The target is a RelE/ParE family toxin from Collinsella, the toxic half of a type II toxin-antitoxin pair; the sequence shown may be one domain of it. Its sequence was: MAYNVKILPTAEQEVDDIVDYLLGHGIFTARHFPDKYRSQLQLLQSGVVDYGLSKLPELAVLGYHACLVNSYVMLYYYDNEDVVIAHVFHQSQDYAALVISRNRFELLDDD

The binder was a 94-residue minibinder. The starting sequence was: MSPELREVRADLDAVERTLRRPQVTREESLAVLQALRDAVARAEGVLRAVPPGSREAGDARRLLDRIRELADMGRAAVSRRKAARRREERRRRR

Predicted complex (target, then binder):
């Protein structure tokens, strides 16, 4: 069973922020984010792994699955044959609050 | 320069060519980050394996300095992409 990986603009922006941070602070310290990010996307694409819904109830009720990329949490959901990457945050962030805030912003942005 | 460090230098030359382009994609920025981190690991590996003060140690440190400069260029490329996206978002919202 295989999926098409789609990466939402929110996740793309969050990845840009991670890349900027790591270029400024992490180039000499920790293991590589890009390798692990790509590997995780490939695993999700393959359909071989099932990480399950987020352990955070407010995200689980919205249908978000969660997996790790090093110290980052990747939030994703399934839409038919697509696996949709919605967010990527550092695990120390209050990422449930950030997701809910950004969902409200997007709904209110018609104004 | 040792064969190991010559390979590192060649990888950094490729990174620099990517970063000198006016537009650098997200995928390219991820590849740059990966390549720079790999280059650090290789150059630091050489430093651990050779005498302090050797020519080889000096070469490795110079490559580490170049990696810092390329990381700065990489940040500038990400900043340009973020700015371009903000301009596109404002145009869409009007």
């Amino acid at each position: 069973m295989a999926y098409n990986v789609k990466i939402l603009p929110t996740a793309e922006q969050e990845v840009d922020d991670i890349v900027d941070y790591l270029l400024g602070h992490g180039i000499f310290t920790a293991r590589h984010f890009p390798d692990k990010y790509r590997s995780q996307l490939q695993l999700l694409q393959s359909g071989v792994v099932d990480y399950g819904l987020s352990k955070l109830p407010e995200l689980a009720v919205l249908g978000y699955h969660a997996c790790l990329v090093n110290s980052y949490v990747m939030l994703y959901y399934y839409d038919n044959e697509d696996v949709v990457i919605a967010h990527v945050f550092h695990q120390s962030q209050d990422y449930a609050a950030l997701v809910i805030s950004r969902n409200r912003f997007e709904l209110l942005d018609d104004d | 320069m040792s064969p190991e460090l010559r390979e590192v230098r060649a990888d950094l030359d490729a990174v620099e060519r990517t970063l000198r382009r006016p537009q650098v994609t997200r995928e390219e920025s991820l590849a740059v980050l990966q390549a720079l981190r790999d280059a650090v690991a290789r150059a630091e590996g050489v430093l651990r394996a050779v005498p302090p003060g050797s020519r080889e140690a000096g070469d490795a440190r110079r490559l580490l300095d170049r990696i810092r400069e390329l990381a700065d260029m990489g940040r500038a490329a990400v900043s340009r992409r973020k700015a371009a996206r903000r301009r596109e978002e404002r145009r869409r919202r009007r």

Structures and outcomes alike were computed: each effect is a structure prediction model's judgement of the interface, and no experiment has confirmed any of them.

The site on the target was mostly helical, with a loop around Gly26 and another from Ala30 to His32. One stretch was acidic (Glu12, Asp16, Asp17, Asp20). Beside it lay a greasy surface (Val15, Val19, Leu22, Leu23, Ile27, Phe28, Pro34, Tyr37). The starting binder met this site with its second and third helices. On helix 2, Leu30 and Leu33 covered the greasy surface, while Arg26 paired with Glu12 and Asp16. On helix 3, Arg75, Arg81 and Lys82 paired with Asp20, Asp16 and Asp17.

## Step 1: Gln34Met

Gln34, on helix 2 of the binder, hydrogen-bonded to the target's His32 and to the backbone of Asp35, and packed against Pro34 and Asp35. Gln34Met was predicted to make binding much stronger, and it entered the parent sequence. Met34 lay against the target's Pro34 and Arg38. Elsewhere, binder Arg37 gained a salt bridge with Asp35 and a hydrogen bond to the backbone of Arg31. These may have offset the lost hydrogen bonds, but the contacts do not fully explain so large a gain.

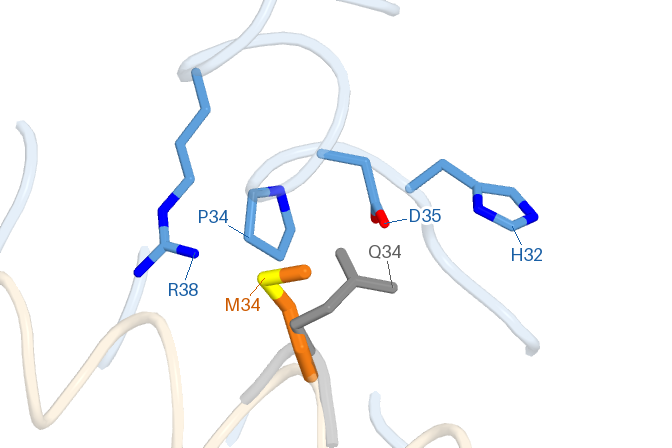
Close-up of Gln34Met, with the old side chain gray, the new one orange, and target residues His32, Pro34, Asp35 and Arg38 blue. Here and below, any dashes link polar atoms that lie close in one sampled model; some don't hold up in repeat predictions, and the text doesn't count them.

## Step 2: Arg37Tyr

Arg37, one helical turn after position 34, packed on the target's Ala30, bonded to the backbone of Arg31 and formed a salt bridge with Asp35. Arg37Tyr in the binder was predicted to weaken binding to the target greatly, so the parent sequence stood. Tyr37 lost both polar contacts but touched more residues: Ile27, Ala30, Arg31 and Pro34. The contacts alone do not account for the size of the drop.

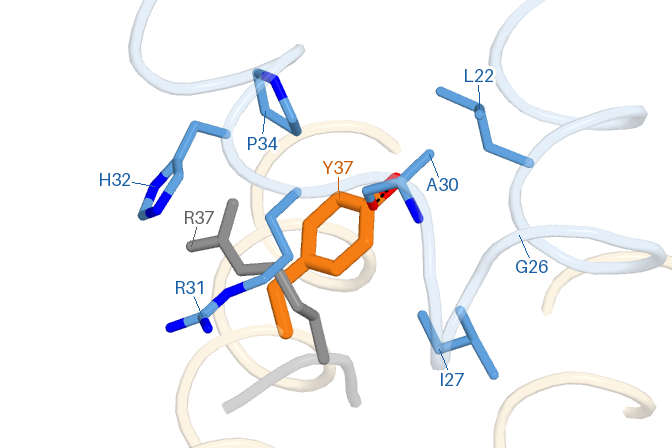
Close-up of Arg37Tyr beside target residues Ile27, Ala30, Arg31 and Pro34.

## Step 3: Arg68Ala + Arg75Leu + Arg92Phe

All three arginines were on helix 3 of the binder. Arg68 packed on the target's Phe28. Arg75 paired with Asp20, bonded to its backbone, and covered Leu23 and Gly24. Arg92 had no steady contact. For this triple mutation the predicted binding call was much weakened relative to the parent sequence, which was kept. The model could not place the new complex with confidence, so there were no new contacts to read. Leucine cannot pair with Asp20, a plausible part of the loss, but the three mutations were not separated.

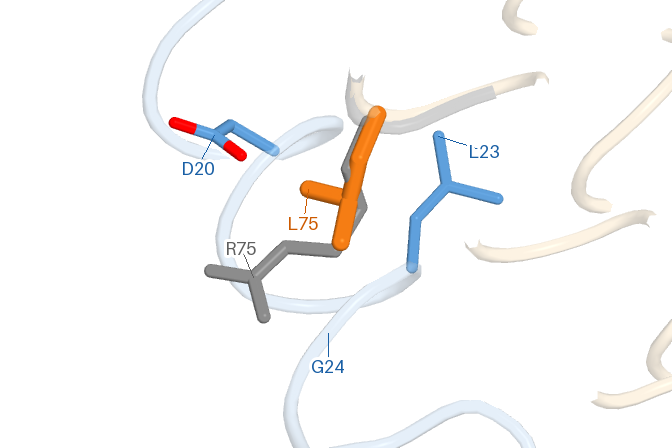
Close-up of Arg75Leu beside target residues Asp20, Leu23 and Gly24.

## Step 4: Gly74Val

Gly74, on helix 3 next to Arg75, made only slight contact with the target's Leu23. Gly74Val was predicted to make binding much weaker, and the parent sequence was unchanged. Again the model gave no trustworthy placement. Valine is bulkier than glycine, so crowding near Leu23 is a possible cause.

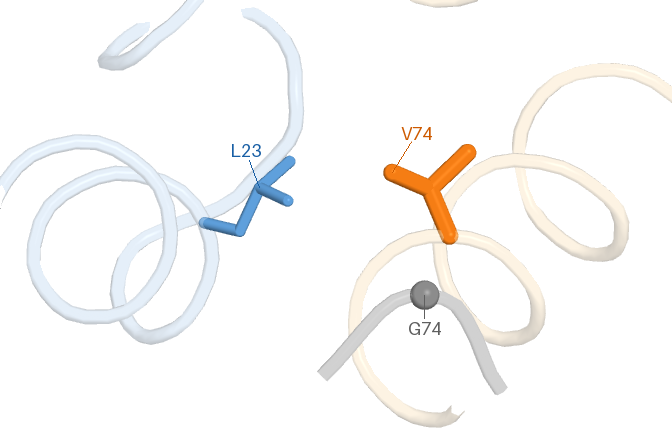
Close-up of Gly74Val beside target residue Leu23.

## Step 5: Glu27Leu

Glu27, near the start of helix 2, made a hydrogen bond from its own backbone to the target's Arg38. Glu27Leu in the binder was predicted to weaken binding to the target greatly, and it was not carried forward. Leu27 had no steady contact, and binder Lys82 no longer packed on Asp16. Leucine lacks the negative charge that could favor a nearby arginine, though that seems a small cause for so large an effect.

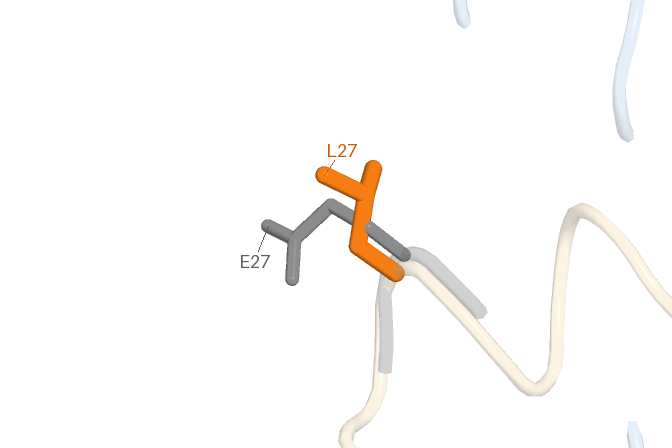
Close-up of Glu27Leu, with no target residue close enough to be drawn.

## Step 6: Arg26Asn + Glu44Gln

Arg26, early in helix 2, formed salt bridges with the target's Glu12 and Asp16, bonded to the backbone of Glu12, and also packed on Val15. Glu44, toward the other end of the helix, only grazed Phe28. For this pair of mutations the predicted binding call was improved relative to the parent sequence, and both were carried forward. Asn26 kept a single hydrogen bond, to Asp16, and Gln44 grazed Phe28 as before. The contact count fell, so the contacts do not explain the gain, nor which mutation brought it.

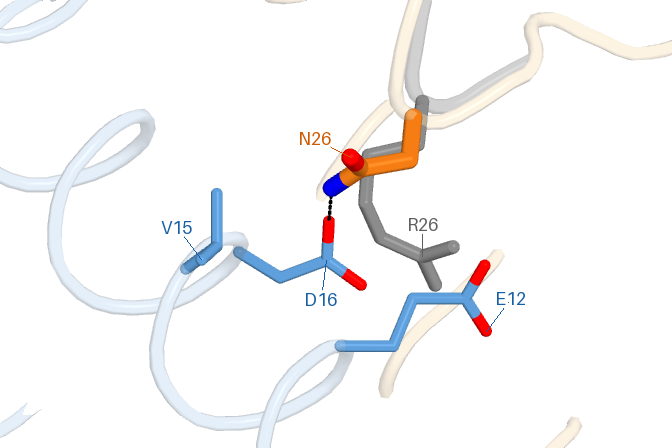
Close-up of Arg26Asn beside target residues Glu12, Val15 and Asp16.

## Step 7: Arg85Ile + Arg86His

In the new parent sequence, Arg85 on helix 3 paired with the target's Glu12 and Asp16 and packed on Gln13, which Arg86 lightly touched. Arg85Ile + Arg86His was predicted to make binding no different, and the parent sequence stayed. Ile85 only brushed Gln13, and His86 had no steady contact. The lost charge pairs apparently contributed little here.

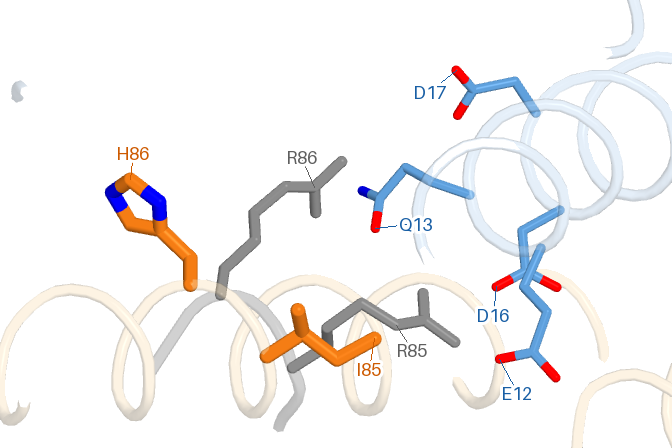
Close-up of Arg85Ile and Arg86His beside target residues Glu12, Gln13, Asp16 and Asp17.

## Step 8: Glu27Asp + Ala31Met + Glu89Asp

Glu27 and Ala31, one turn apart on helix 2, each lightly touched the target's Arg38; Glu89, on helix 3, had no steady contact. Together these mutations in the binder were predicted to leave binding to the target about as it was, and none was kept. Asp27 formed a salt bridge with Arg38, while Met31 and Leu30 packed against it. These added contacts brought no visible benefit, perhaps because each was weak.

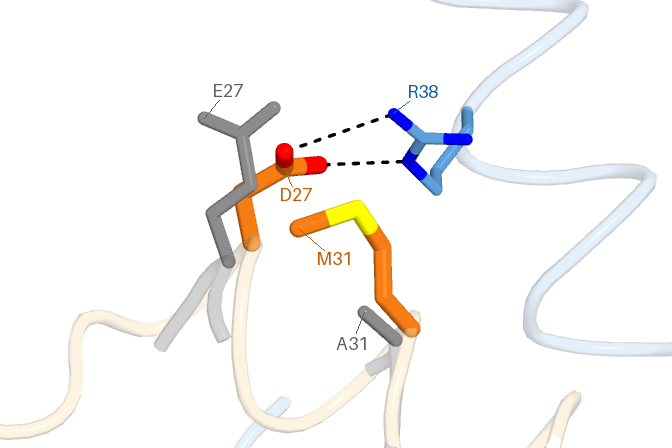
Close-up of Glu27Asp and Ala31Met beside target residue Arg38.

## Step 9: Glu27Ile + Ala31Glu + Arg75Gln

Glu27 and Ala31 still only grazed the target's Arg38, and Arg75 held Asp20 by a salt bridge and a backbone hydrogen bond while covering Leu23 and Gly24. The predicted binding call was much weakened relative to the parent sequence, which remained in place. Glu31 paired with Arg38, but Ile27 had no steady contact. Gln75 kept hydrogen bonds to Asp20 without the charge pairing. That loss may have mattered, as may the loss of acid at 27.

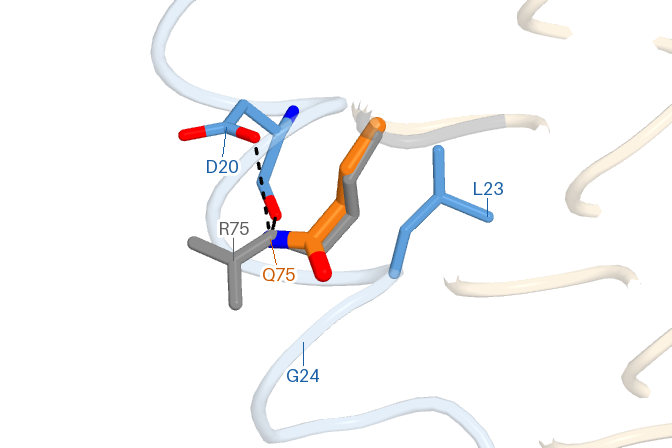
Close-up of Arg75Gln beside target residues Asp20, Leu23 and Gly24.

## Step 10: Ala31Pro + Arg75Val

Ala31 sat within helix 2, grazing the target's Arg38, and Arg75 held Asp20 as before. Ala31Pro + Arg75Val was predicted to make binding much weaker, so neither entered the parent sequence. The model found no reliable placement. Proline tends to disrupt helices and valine cannot pair with Asp20; either could have contributed.

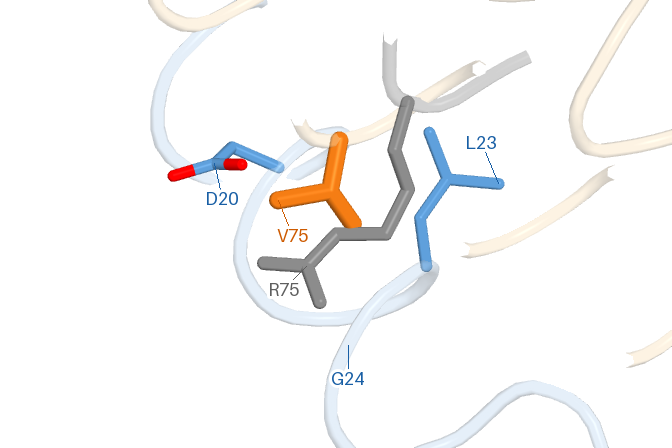
Close-up of Arg75Val beside target residues Asp20, Leu23 and Gly24.

## Step 11: Met34Lys + Arg85Asn

Met34 packed on the target's Pro34, Asp35 and Arg38; Arg85 paired with Glu12 and Asp16. This double mutation in the binder was predicted to weaken binding to the target, and the parent sequence was retained. Lys34 gained a salt bridge with Asp35 but no longer packed on Arg38, whose positive charge would repel it. Asn85 barely touched Gln13 and Asp16. Since Arg85 had been replaced without cost in step 7, suspicion falls on Lys34, though nothing isolated it.

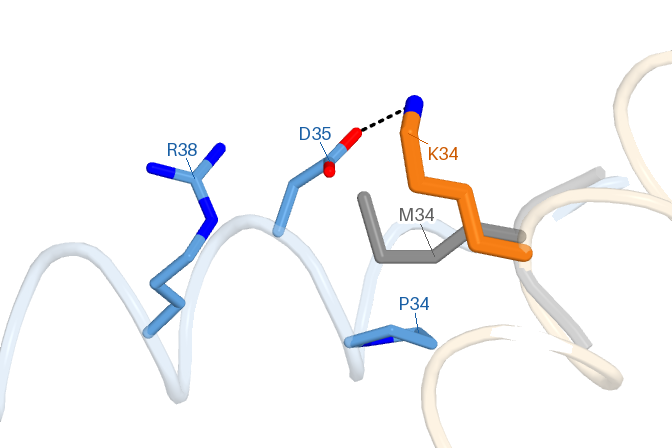
Close-up of Met34Lys beside target residues Pro34, Asp35 and Arg38.

## Step 12: Arg37Gln + Ala71Ile + Arg81Lys

Arg37 paired with the target's Asp35 and bonded to the backbone of Arg31. Ala71, on helix 3, grazed Leu23 and Ile27, and Arg81 paired with Asp16. The predicted binding call was about unchanged relative to the parent sequence, which stood. Gln37 bonded to the backbone of Gly26 and packed on Ile27, Ile71 packed on Leu23 and Ile27, and Lys81 kept its salt bridge. Preserved charge at 81 and added greasy contact at 71 may have balanced what Arg37 gave up.

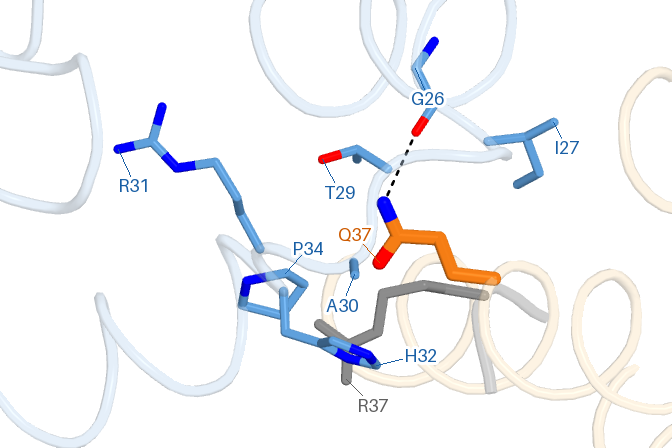
Close-up of Arg37Gln beside target residues Gly26, Ile27, Ala30, Arg31 and Pro34.

## Step 13: Leu30Ala + Glu89Met

Leu30, on helix 2, packed into the target's Val19, Pro34 and Tyr37; Glu89 had no steady contact. Leu30Ala + Glu89Met was predicted to make binding much weaker, and the parent sequence was kept. No confident placement emerged. Alanine is too small to cover the same greasy surface, a likely reason, although Glu89Met was not tested apart.

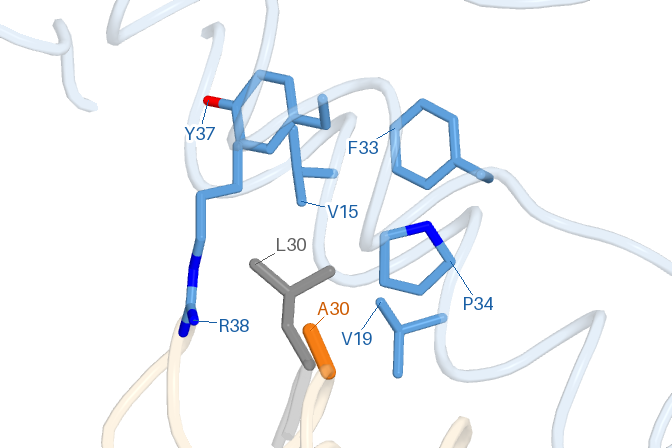
Close-up of Leu30Ala beside target residues Val15, Val19, Phe33, Pro34 and Tyr37.

## Step 14: Met34Gln + Arg37Tyr + Ile67Val

Met34 packed on the target's Pro34, Asp35 and Arg38, Arg37 paired with Asp35, and Ile67, on helix 3, grazed Ile27. Together these mutations in the binder were predicted to strengthen binding to the target, and all three were carried forward. Gln34 hydrogen-bonded to His32 and Asp35, Tyr37 packed across Ile27, Ala30, Arg31, His32 and Pro34, and Val67 packed on Phe28. Tyrosine at 37 had done badly beside Met34 in step 2, so its effect seems to depend on its neighbors; a polar Gln34 may suit it better.

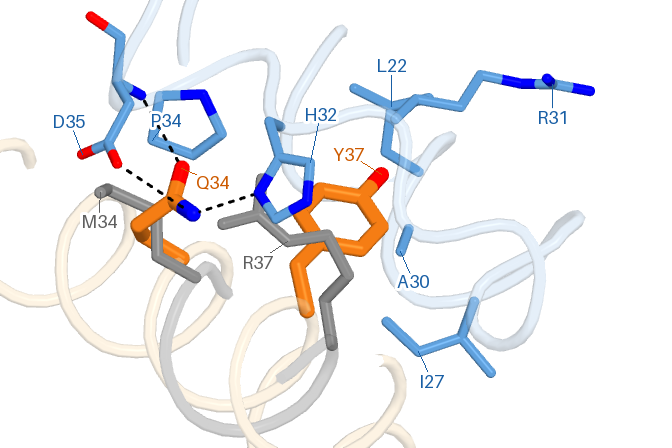
Close-up of Met34Gln and Arg37Tyr beside target residues Ile27, Ala30, Arg31, His32, Pro34 and Asp35.

## Step 15: Asn26Gln

Asn26 packed on the target's Glu12 and hydrogen-bonded to Asp16. For this mutation the predicted binding call was about unchanged relative to the parent sequence, which stayed as it was. Gln26 kept those contacts, added a hydrogen bond to the backbone of Glu12 and reached Val15, while binder Gln34 stopped packing on His32. The two side chains share the same polar, uncharged chemistry, which fits the small effect.

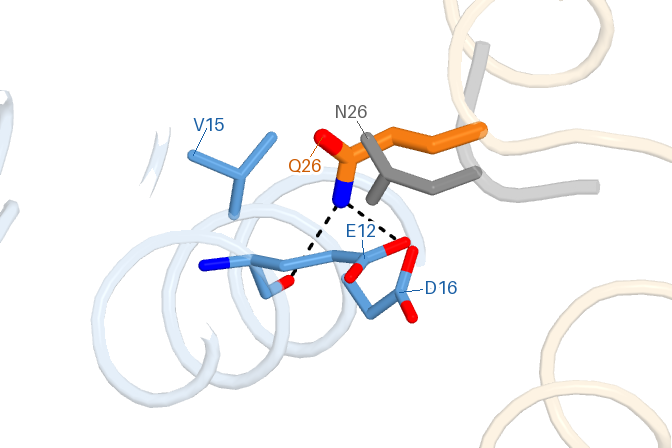
Close-up of Asn26Gln beside target residues Glu12, Val15 and Asp16.

## Step 16: Leu33Phe + Asp38Tyr + Lys82Arg

Leu33, on helix 2, packed on the target's Val19, Leu22, Leu23 and Pro34. Asp38 sat near Asp35, a like charge, and Lys82 on helix 3 paired with Asp17 and Asp20. Leu33Phe + Asp38Tyr + Lys82Arg was predicted to make binding much weaker, and the parent sequence was final. Phe33 lost Val19 but reached Ile27 and Ala30, Tyr38 bonded to His32, and Arg82 kept both salt bridges. Gln34 lost its hydrogen bonds to His32 and the backbone of Asp35. The bulkier aromatics may have disturbed that arrangement, but the mutations were not separated.

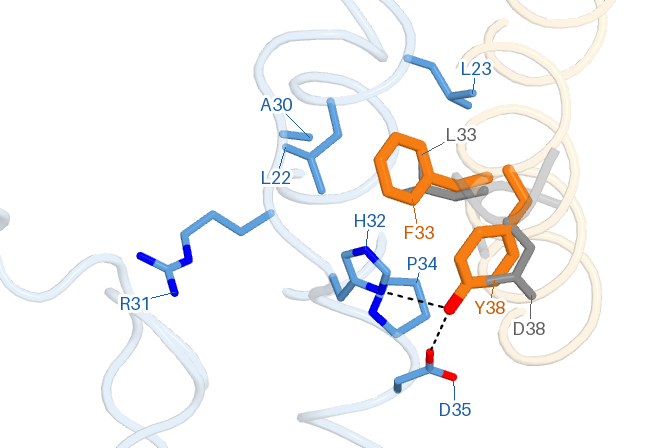
Close-up of Leu33Phe and Asp38Tyr beside target residues Leu22, Leu23, Ala30, His32, Pro34 and Asp35.

## The final sequence

The best sequence was the one from step 14. It differed from the start by Arg26Asn, Arg37Tyr, Glu44Gln and Ile67Val, with position 34 back to glutamine, and was predicted to bind far better than the start. The sequence was: MSPELREVRADLDAVERTLRRPQVTNEESLAVLQALYDAVARAQGVLRAVPPGSREAGDARRLLDRVRELADMGRAAVSRRKAARRREERRRRR

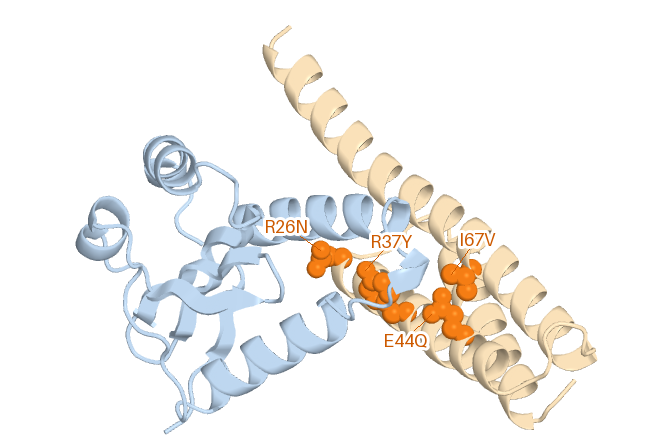
The whole final complex, with the target pale blue, the binder pale orange, and the side chains that differ from the start as orange spheres.

## What this target wants from a binder

The predictions favored a greasy core on helix 2: leucine at 30 and 33, set against Val19, Pro34 and their neighbors. Shrinking the first or enlarging the second came with large losses, though always alongside other mutations. On helix 3 they favored arginine at 75, facing Asp20; leucine, glutamine and valine there all appeared in much weaker combinations. Gly74 was best left small.

Positive charge also suited position 81, where lysine appeared to serve as well as arginine, and position 82. Not every charge pair was worth keeping, however: Asn26 appeared in a better design than Arg26, and Arg85 could be replaced at no predicted cost in one combination.

At position 27 an acid was the safer choice, since leucine alone was costly. Positions 34 and 37 are best considered together: methionine worked with arginine, and glutamine with tyrosine, but methionine with tyrosine did not. Lysine at 34 and proline at 31 are best avoided, with the caution that neither was tested alone.